Scientist: The target is the peptidase C-terminal archaeal/bacterial domain-containing protein from Psychrobacter sp. FDAARGOS_221.

Target sequence, possibly a single domain: MKPLKQLAALAALMIAMPFAQASVYSEIEDSDAALAGQGFYPSHDEDGTGALAENEEKLTEFVLTRNETYMFTAVCDDDCTDIDLYVYDDNGQLIELDDEDDDFPIVGFTAEYSGSYYAEVTMYECATKYCGYIVRAYKEAQLGY

Starting minibinder: MDIKFMRAIIKKAIRLNKDLKEMIEILKSADPSDEEKVKKIKERAKIRINKVKFFLRLIERFLSSGDLSPEFYKELTEARREMEELIEEWEEIQ

In silico complex, binder last:
């Protein structure tokens, strides 16, 4: 009775928890597909991930290679309607931004040096206390080598 | 081809061209003695110019892929033309 009912309740709760996070993972899959259509593929094993309240921001470091061309996208969950994306060099100088009033910021550039770059996600509009996000770096594949 | 992504790029390109055009017009009409205002606007405009140059690469890839609807072809070529004009205007005021 008690152990069996508790296991069933825990299993149901665990299933419900993944449903709340599924929208961010669906969004990043769509981002991957879109970027692959332009010849850009995920370039790093780790993304910038987390949860932000409205008006919070988070920096994520990406080590890039000089003369390679990169795109960055950020996605967020269903409660988020506006996030911005900024990329800075290791001196804090702004390289690129997408501050469009939408939930799919996209930036791209060719790295001028090998080393650290910083992608900042700013949660501009979030309908709940926190909204989940992923920022991913993509590198241009050189076809026809 | 990802039609959803291409339409997102077109939308962003139109907004980018509008913003950059406004910055160039401000620079053309600015009092040269207001050095801080001119410097700040130039720094922001330079970021936009670099983004325009990157978007041109994306647009040229769309145009070279073939099998575009006439409507997409028109939108992409119009955005490209405006971007090329903005780059030229920027270079003239340097």
């Amino acid at each position: 009775m008690k152990p069996l009912k508790q296991l069933a309740a825990l299993a149901a709760l665990m299933i419900a928890m993944p449903f709340a996070q599924a929208s961010v993972y669906s969004e990043i899959e769509d981002s991957d597909a879109a970027l692959a259509g332009q010849g850009f593929y995920p370039s790093h094993d780790e993304d910038g991930t987390g949860a932000l309240a409205e008006n919070e921001e988070k920096l994520t470091e990406f080590v890039l290679t000089r003369n390679e061309t990169y795109m960055f996208t950020a996605v967020c969950d269903d409660d988020c309607t506006d996030i911005d994306l900024y990329v800075y060099d290791d001196n804090g100088q702004l390289i690129e931004l997408d501050d469009e009033d939408d939930d799919f910021p996209i930036v791209g550039f060719t790295a001028e040096y090998s080393g650290s770059y910083y992608a900042e996600v700013t949660m501009y509009e979030c309908a709940t206390k926190y909204c989940g996000y992923i920022v991913r770096a993509y590198k241009e594949a050189q076809l026809g080598y | 081809m990802d039609i959803k992504f291409m339409r997102a790029i077109i939308k962003k390109a139109i907004r980018l061209n509008k913003d950059l055009k406004e910055m160039i017009e401000i620079l053309k009409s600015a009092d040269p003695s207001d050095e801080e205002k001119v410097k700040k606007i130039k720094e922001r405009a330079k970021i936009r110019i670099n983004k325009v140059k990157f978007f041109l690469r994306l647009i040229e890839r769309f145009l070279s892929s073939g099998d575009l609807s006439p409507e997409f072809y028109k939108e992409l070529t119009e955005a490209r033309r405006e971007m090329e004009e903005l780059i030229e205007e920027w270079e003239e005021i340097q």

Colleague: Every structure and outcome here is predicted, and none rests on a measurement.

Scientist: The first mutant combines R15H, F54T, R57N and L58T. Binder Arg15 and Arg57 form salt bridges with target Glu100 and Glu140, while Phe54 and Leu58 pack around target Met71. Does the binder become less sticky?

Colleague: Yes, far less, by prediction, and no reliable pose emerges. Losing charge pairing and hydrophobic bulk together is probably too much.

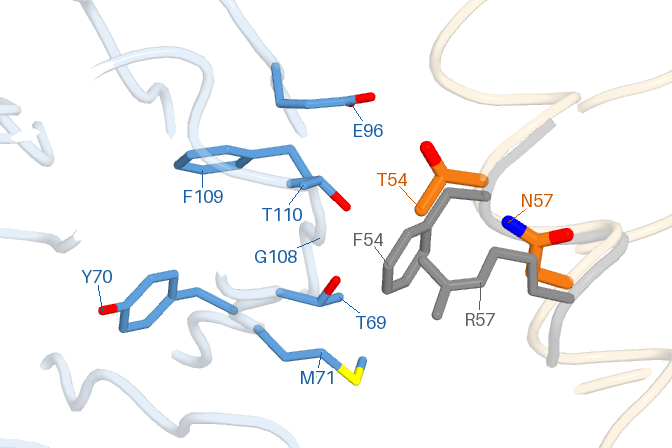
F54T and R57N overlaid on the earlier pose near target Thr69, Met71 and Gly108, with old side chains gray, new ones orange and target residues blue. The close-ups each come from a single predicted structure, whose polar contacts are dashed; some don't hold up in repeat predictions, and the text doesn't count them.

Scientist: F72D replaces a phenylalanine on binder helix 3 with no steady target contact. Is the target held more firmly than by our reference, the best design so far?

Colleague: Yes, far more firmly in the model, so this becomes the reference. Asp72 makes no steady contact either. Binder Ile47 gains packing against target Glu96, but that hardly explains so large a gain.

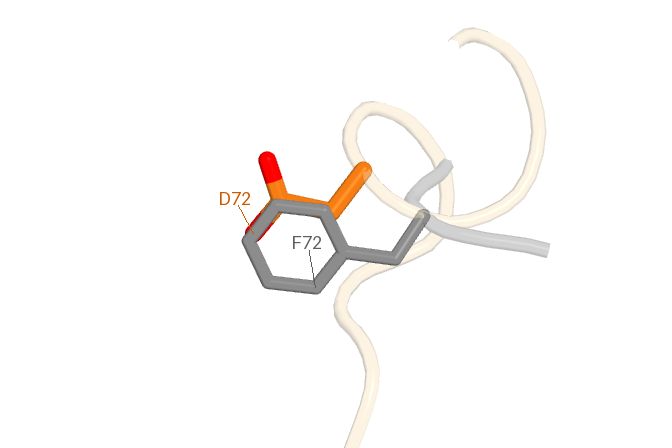
F72D, with no target residue close enough to draw.

Scientist: Next come E25N, K51H, R57M and E84L. Binder Lys51 makes backbone hydrogen bonds with target Glu96 and Leu97, Arg57 pairs with target Glu140, and the other two lack steady contacts. Which binds more tightly, mutant or reference?

Colleague: The mutant is predicted to, and all four mutations carry forward. His51 keeps those bonds, packs against target Glu96 and hydrogen-bonds to the backbone of target Ile106. That may outweigh the lost salt bridge, though no mutation can be credited alone.

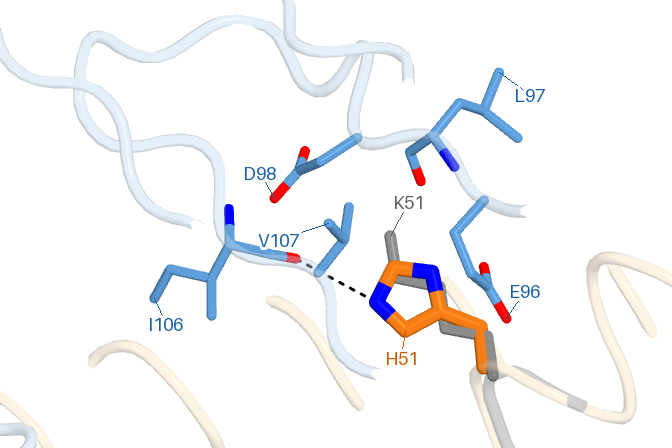
K51H near target Glu96, Leu97 and Ile106.

Scientist: D19Y removes a binder aspartate lying near the like charge of target Glu100. Is that positive, negative or null for affinity?

Colleague: Strongly negative, the prediction says. Tyr19 only grazes Glu100, and binder His51 loses its bond to target Ile106. Any relief from repulsion seems outweighed by disturbance elsewhere.

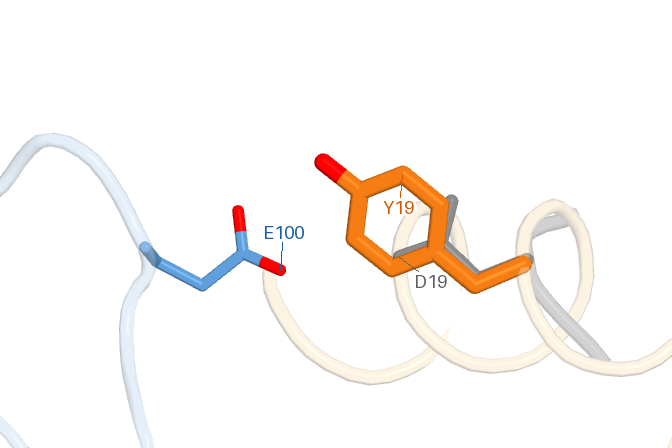
D19Y beside target Glu100.

Scientist: Take K4P, F5L, R15A and K40E. Binder Phe5 nestles against target Ala34, Leu35, Phe104 and Ile106, Arg15 pairs with target Glu100, and neither lysine has a steady partner. Would this mutant outcompete the reference?

Colleague: No, it is expected to lose. Leu5 touches target Ala34, Leu35 and Gln38 but misses Phe104 and Ile106, and Ala15 cannot form a salt bridge. Proline may also strain helix 1, so the cause is unclear.

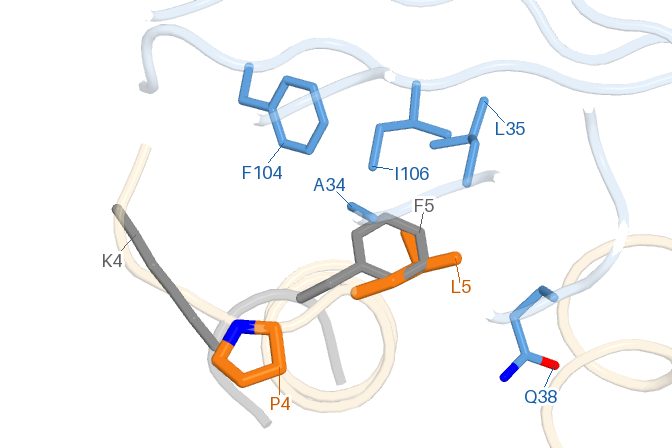
F5L and K4P near target Ala34, Leu35 and Phe104.

Scientist: F5S alone puts serine in place of that well-packed ring. Does the binder lose stickiness?

Colleague: Yes, a great deal in the model. Ser5 retains only target Ala34, presumably being too small and polar to span the hydrophobic patch.

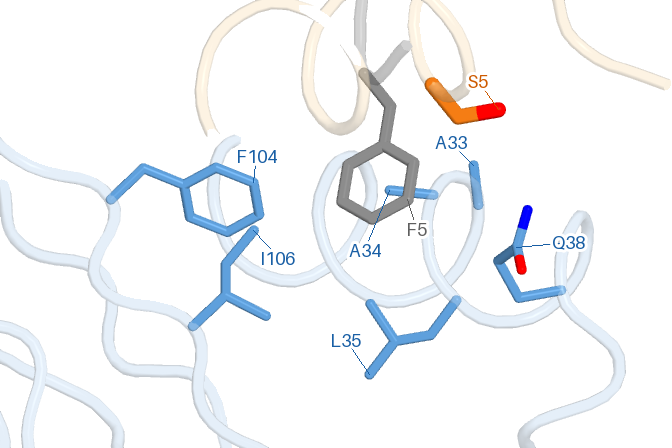
F5S near target Ala34, Phe104 and Ile106.

Scientist: Does F5N, offering the same patch a somewhat larger polar side chain, hold the target more firmly than the reference?

Colleague: No, far less firmly, as computed, with no dependable pose. An amide is probably a poor substitute for the ring's broad nonpolar face.

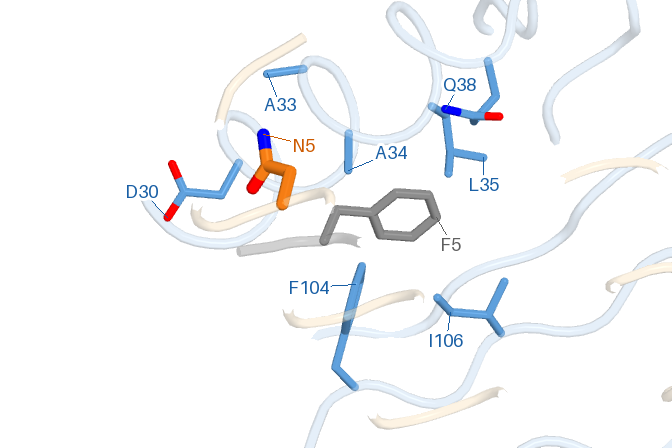
F5N near target Ala34, Leu35 and Phe104.

Scientist: Now F5L joins K12A, L58K and F62M. Besides Phe5's patch, this involves binder Lys12, which pairs with target Asp98 and Asp102, and binder Leu58 and Phe62, which rest on target Gln38. Which design binds more tightly?

Colleague: The reference, by a wide predicted margin. The mutant cannot be placed reliably, perhaps because contacts on both binding helices change together.

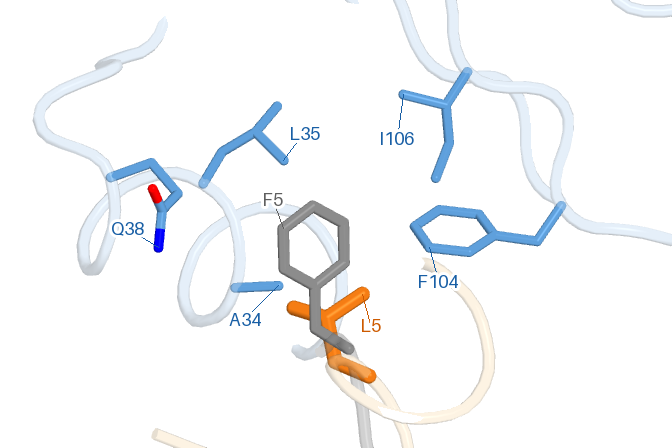
F5L overlaid on the earlier pose near target Leu35, Phe104 and Ile106.

Scientist: How does K12A alone rate for affinity? Beyond its salt bridges, binder Lys12 hydrogen-bonds to the backbone of target Phe104 and lies against target Ile106.

Colleague: Sharply negative in the prediction, with no trustworthy pose. Alanine has neither the reach nor the charge that this acidic site appears to need.

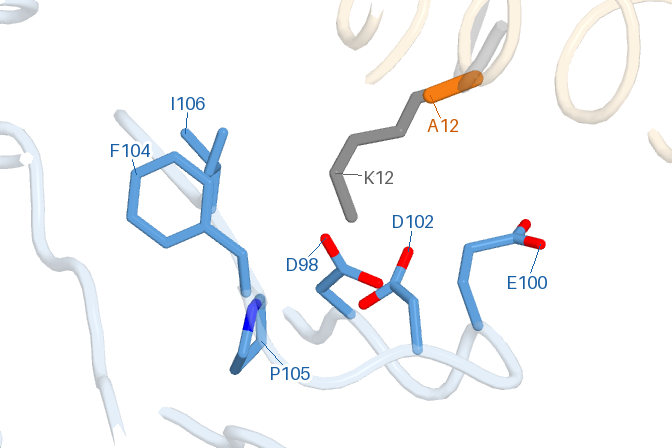
K12A overlaid on the earlier pose near target Asp98, Asp102 and Phe104.

Scientist: Consider H51K with F54Y. Binder His51 bonds with target Glu96, Leu97 and Ile106, while Phe54 sits against target Phe40, Thr69, Met71, Gly108 and Phe109. Would the mutant win a competition with the reference?

Colleague: No, it is predicted to lose badly. Lys51 gains a salt bridge to Glu96 but drops the Ile106 bond. Tyr54 bonds to that backbone instead, leaving Phe40, Thr69 and Phe109. Its hydroxyl may pull the ring out of place, though either mutation could be responsible.

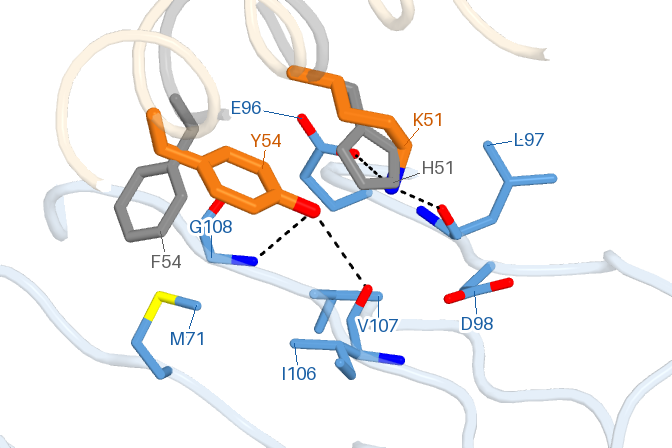
F54Y and H51K near target Met71, Glu96 and Ile106.

Scientist: K12G, R15I, H51Y and F62Y alter the binder's contacts with the target's acidic stretch from Glu96 to Asp102, and with its Gln38. Is the binder less sticky?

Colleague: Yes, much less, by prediction, and its pose is uncertain. Removing two positive charges that face acidic residues is a plausible contributor.

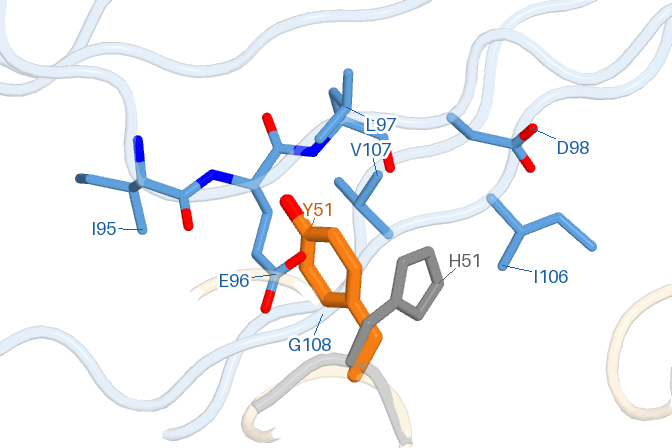
H51Y overlaid on the earlier pose near target Glu96, Leu97 and Ile106.

Scientist: K12R keeps the charge facing target Asp98 and Asp102, and F62N replaces the ring on target Gln38. Together, do they give a firmer hold?

Colleague: No, the modelled hold is weaker. Arg12 keeps both salt bridges and Asn62 hydrogen-bonds to Gln38, but target Ile106 loses contact with binder positions 12 and 51. Arginine's bulk or the missing ring could be the cost.

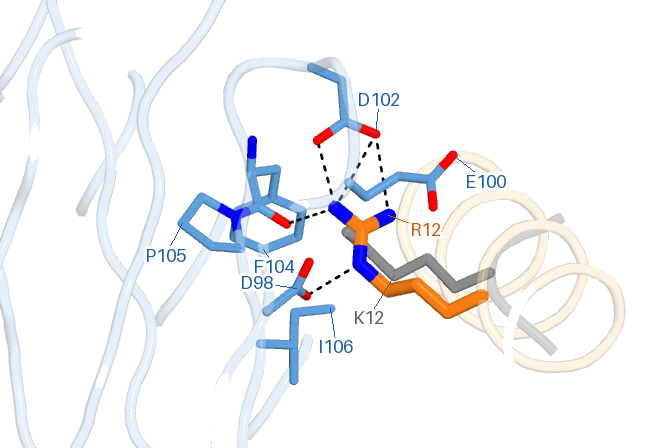
K12R near target Asp98, Glu100 and Asp102.

Scientist: L58K alone changes the helix 2 leucine resting on target Gln38. Which is tighter, mutant or reference?

Colleague: The reference is predicted to be far tighter, and the mutant finds no convincing pose. Burying a charge at this packing position is probably costly.

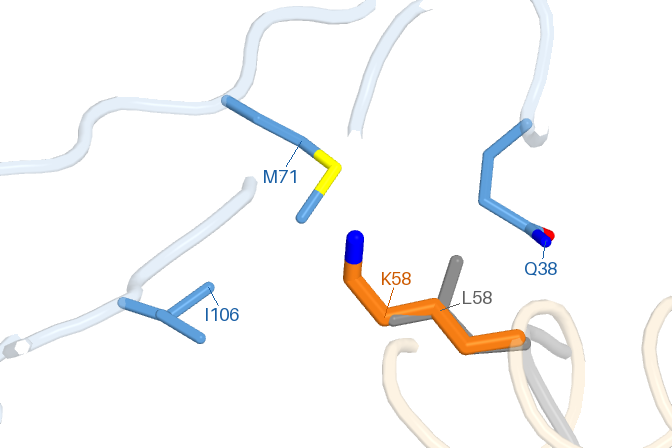
L58K overlaid on the earlier pose near target Gln38, Met71 and Ile106.

Scientist: F62G removes another binder side chain lying on target Gln38. Positive, negative or null?

Colleague: Negative for predicted affinity. Gly62 has no lasting target contact, and glycine may also loosen helix 2.

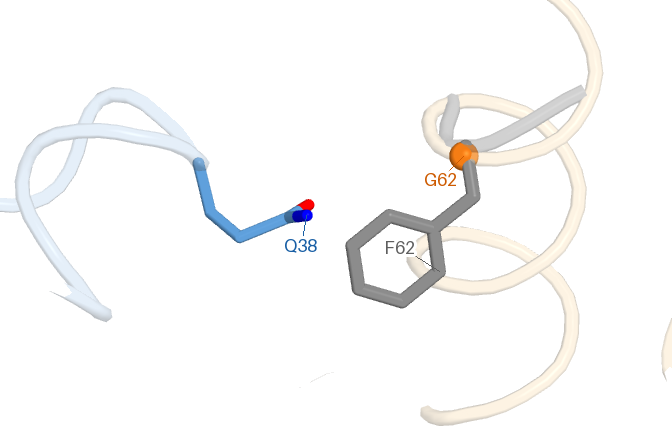
F62G beside target Gln38.

Scientist: E92K reverses a charge on binder helix 3, where Glu92 has no steady target partner. Would it outcompete the reference?

Colleague: Plausibly not; they look evenly matched in the model, and the reference stays. Lys92 also lacks a partner, which likely explains the indifference.

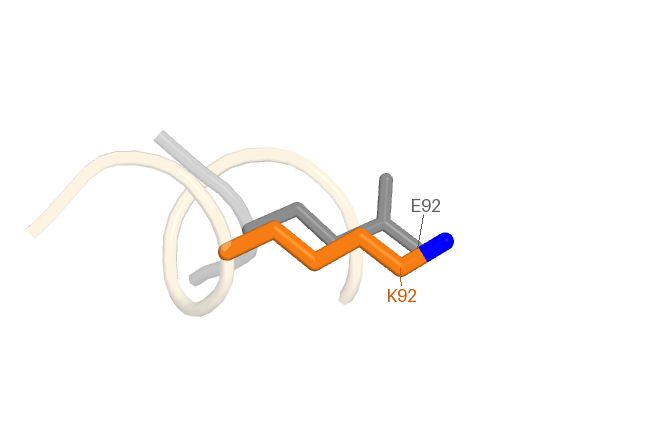
E92K, with no target residue close enough to draw.

Scientist: K12G removes the binder side chain bridging target Asp98 and Asp102. Does stickiness fall?

Colleague: Yes, it is computed to fall steeply, leaving no reliable pose. As with alanine, losing the lysine's network of contacts is the likely reason.

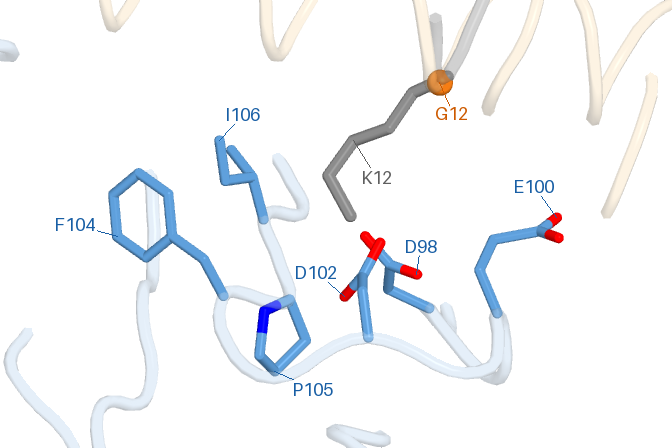
K12G overlaid on the earlier pose near target Asp98, Asp102 and Phe104.

Scientist: What about A8I with R15A? Binder Ala8 has no steady contact, while Arg15 pairs with target Glu100. Is the target bound more firmly?

Colleague: Yes, more firmly by prediction, and both mutations enter the reference. Ile8 packs against target Phe104, while Ala15 only brushes Glu100. The added hydrophobic contact may more than repay the salt bridge, though neither mutation appears alone.

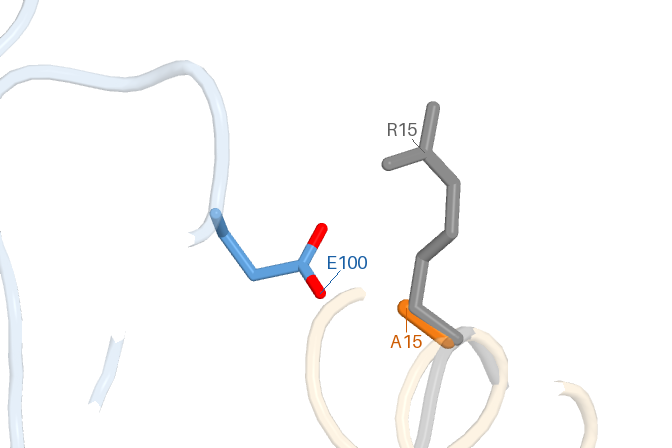
R15A beside target Glu100.

Scientist: Now F5I, I47Y, L58K and R61M. Binder Phe5 covers its hydrophobic patch, Ile47 touches target Leu94 and Glu96, Leu58 meets target Gln38, and Arg61 bonds with target Gln38 and Glu140. Which design binds more tightly?

Colleague: The reference, by far, in the prediction. The mutant has no credible pose. L58K was very damaging alone and may suffice here, so we learn little about the others.

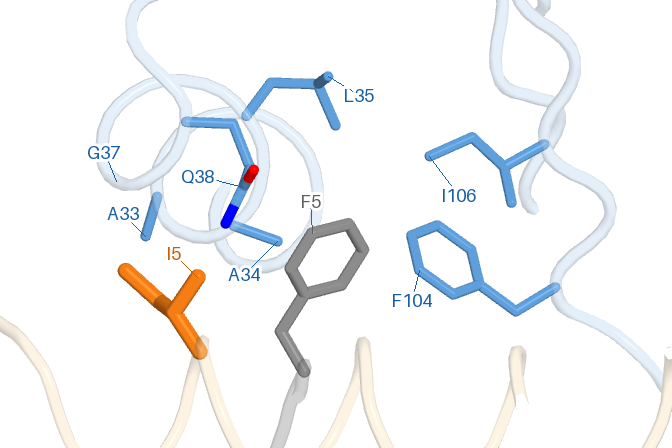
F5I near target Ala34, Gln38 and Phe104.

Scientist: How do F5Y, I47M, R48L and F54R rate together? Binder Phe5 and Ile47 sit as before, Arg48 pairs with target Asp99, and Phe54 covers the patch around target Met71.

Colleague: Heavily negative for modelled affinity. The binder adopts a different pose, with Tyr5 on target Leu59 and Tyr118, and Arg54 on target Tyr124. Met47 skims target Leu97, and Leu48 has no steady contact. Making both aromatic anchors more polar may spoil the original fit.

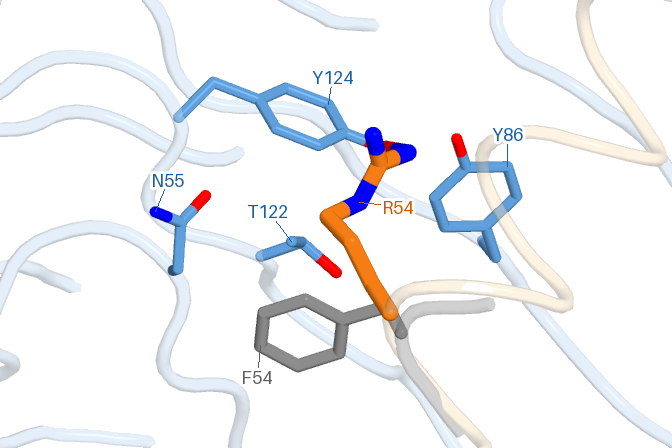
F54R near target Tyr86, Thr122 and Tyr124, with the old binder overlaid on the mutant's pose.

Scientist: Which design is best overall?

Colleague: The one carrying A8I, R15A, E25N, K51H, R57M, F72D and E84L, which is predicted to bind far better than the start.

Final sequence: MDIKFMRIIIKKAIALNKDLKEMINILKSADPSDEEKVKKIKERAKIRINHVKFFLMLIERFLSSGDLSPEDYKELTEARREMLELIEEWEEIQ

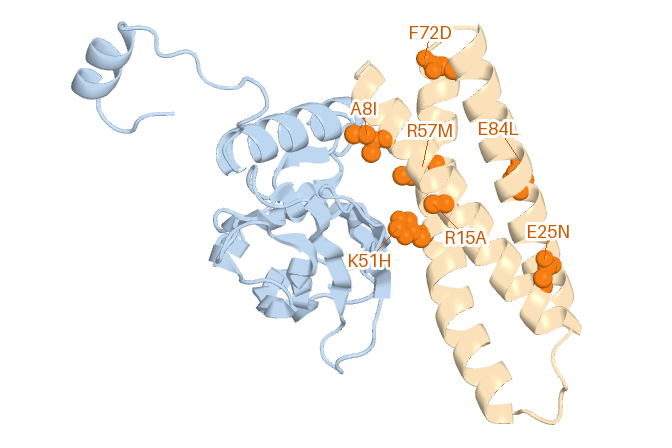
The final complex, with the target pale blue, the binder pale orange and side chains that differ from the start as orange spheres.

Scientist: What does this target want from a binder?

Colleague: On binder helix 1, the predictions favor Phe5 spanning target Ala34, Leu35, Phe104 and Ile106, and Lys12 pairing with target Asp98 and Asp102. Hydrophobic Ile8 beside target Phe104 seems useful, while the salt bridge from binder position 15 can be given up in its company.

On helix 2, they favor nonpolar Leu58 and Phe62 against target Gln38. His51 bonding to the target's strands and Phe54 on the patch around target Met71 also look suitable, although that evidence comes from combined mutations. Away from the interface, binder Asp72 is strongly preferred to phenylalanine, for reasons the contacts leave open.

The predictions argue against small polar residues at binder position 5, shortening Lys12, tyrosine at 19, lysine at 58 and glycine at 62. They also suggest caution about trading established packing for a new hydrogen bond or salt bridge.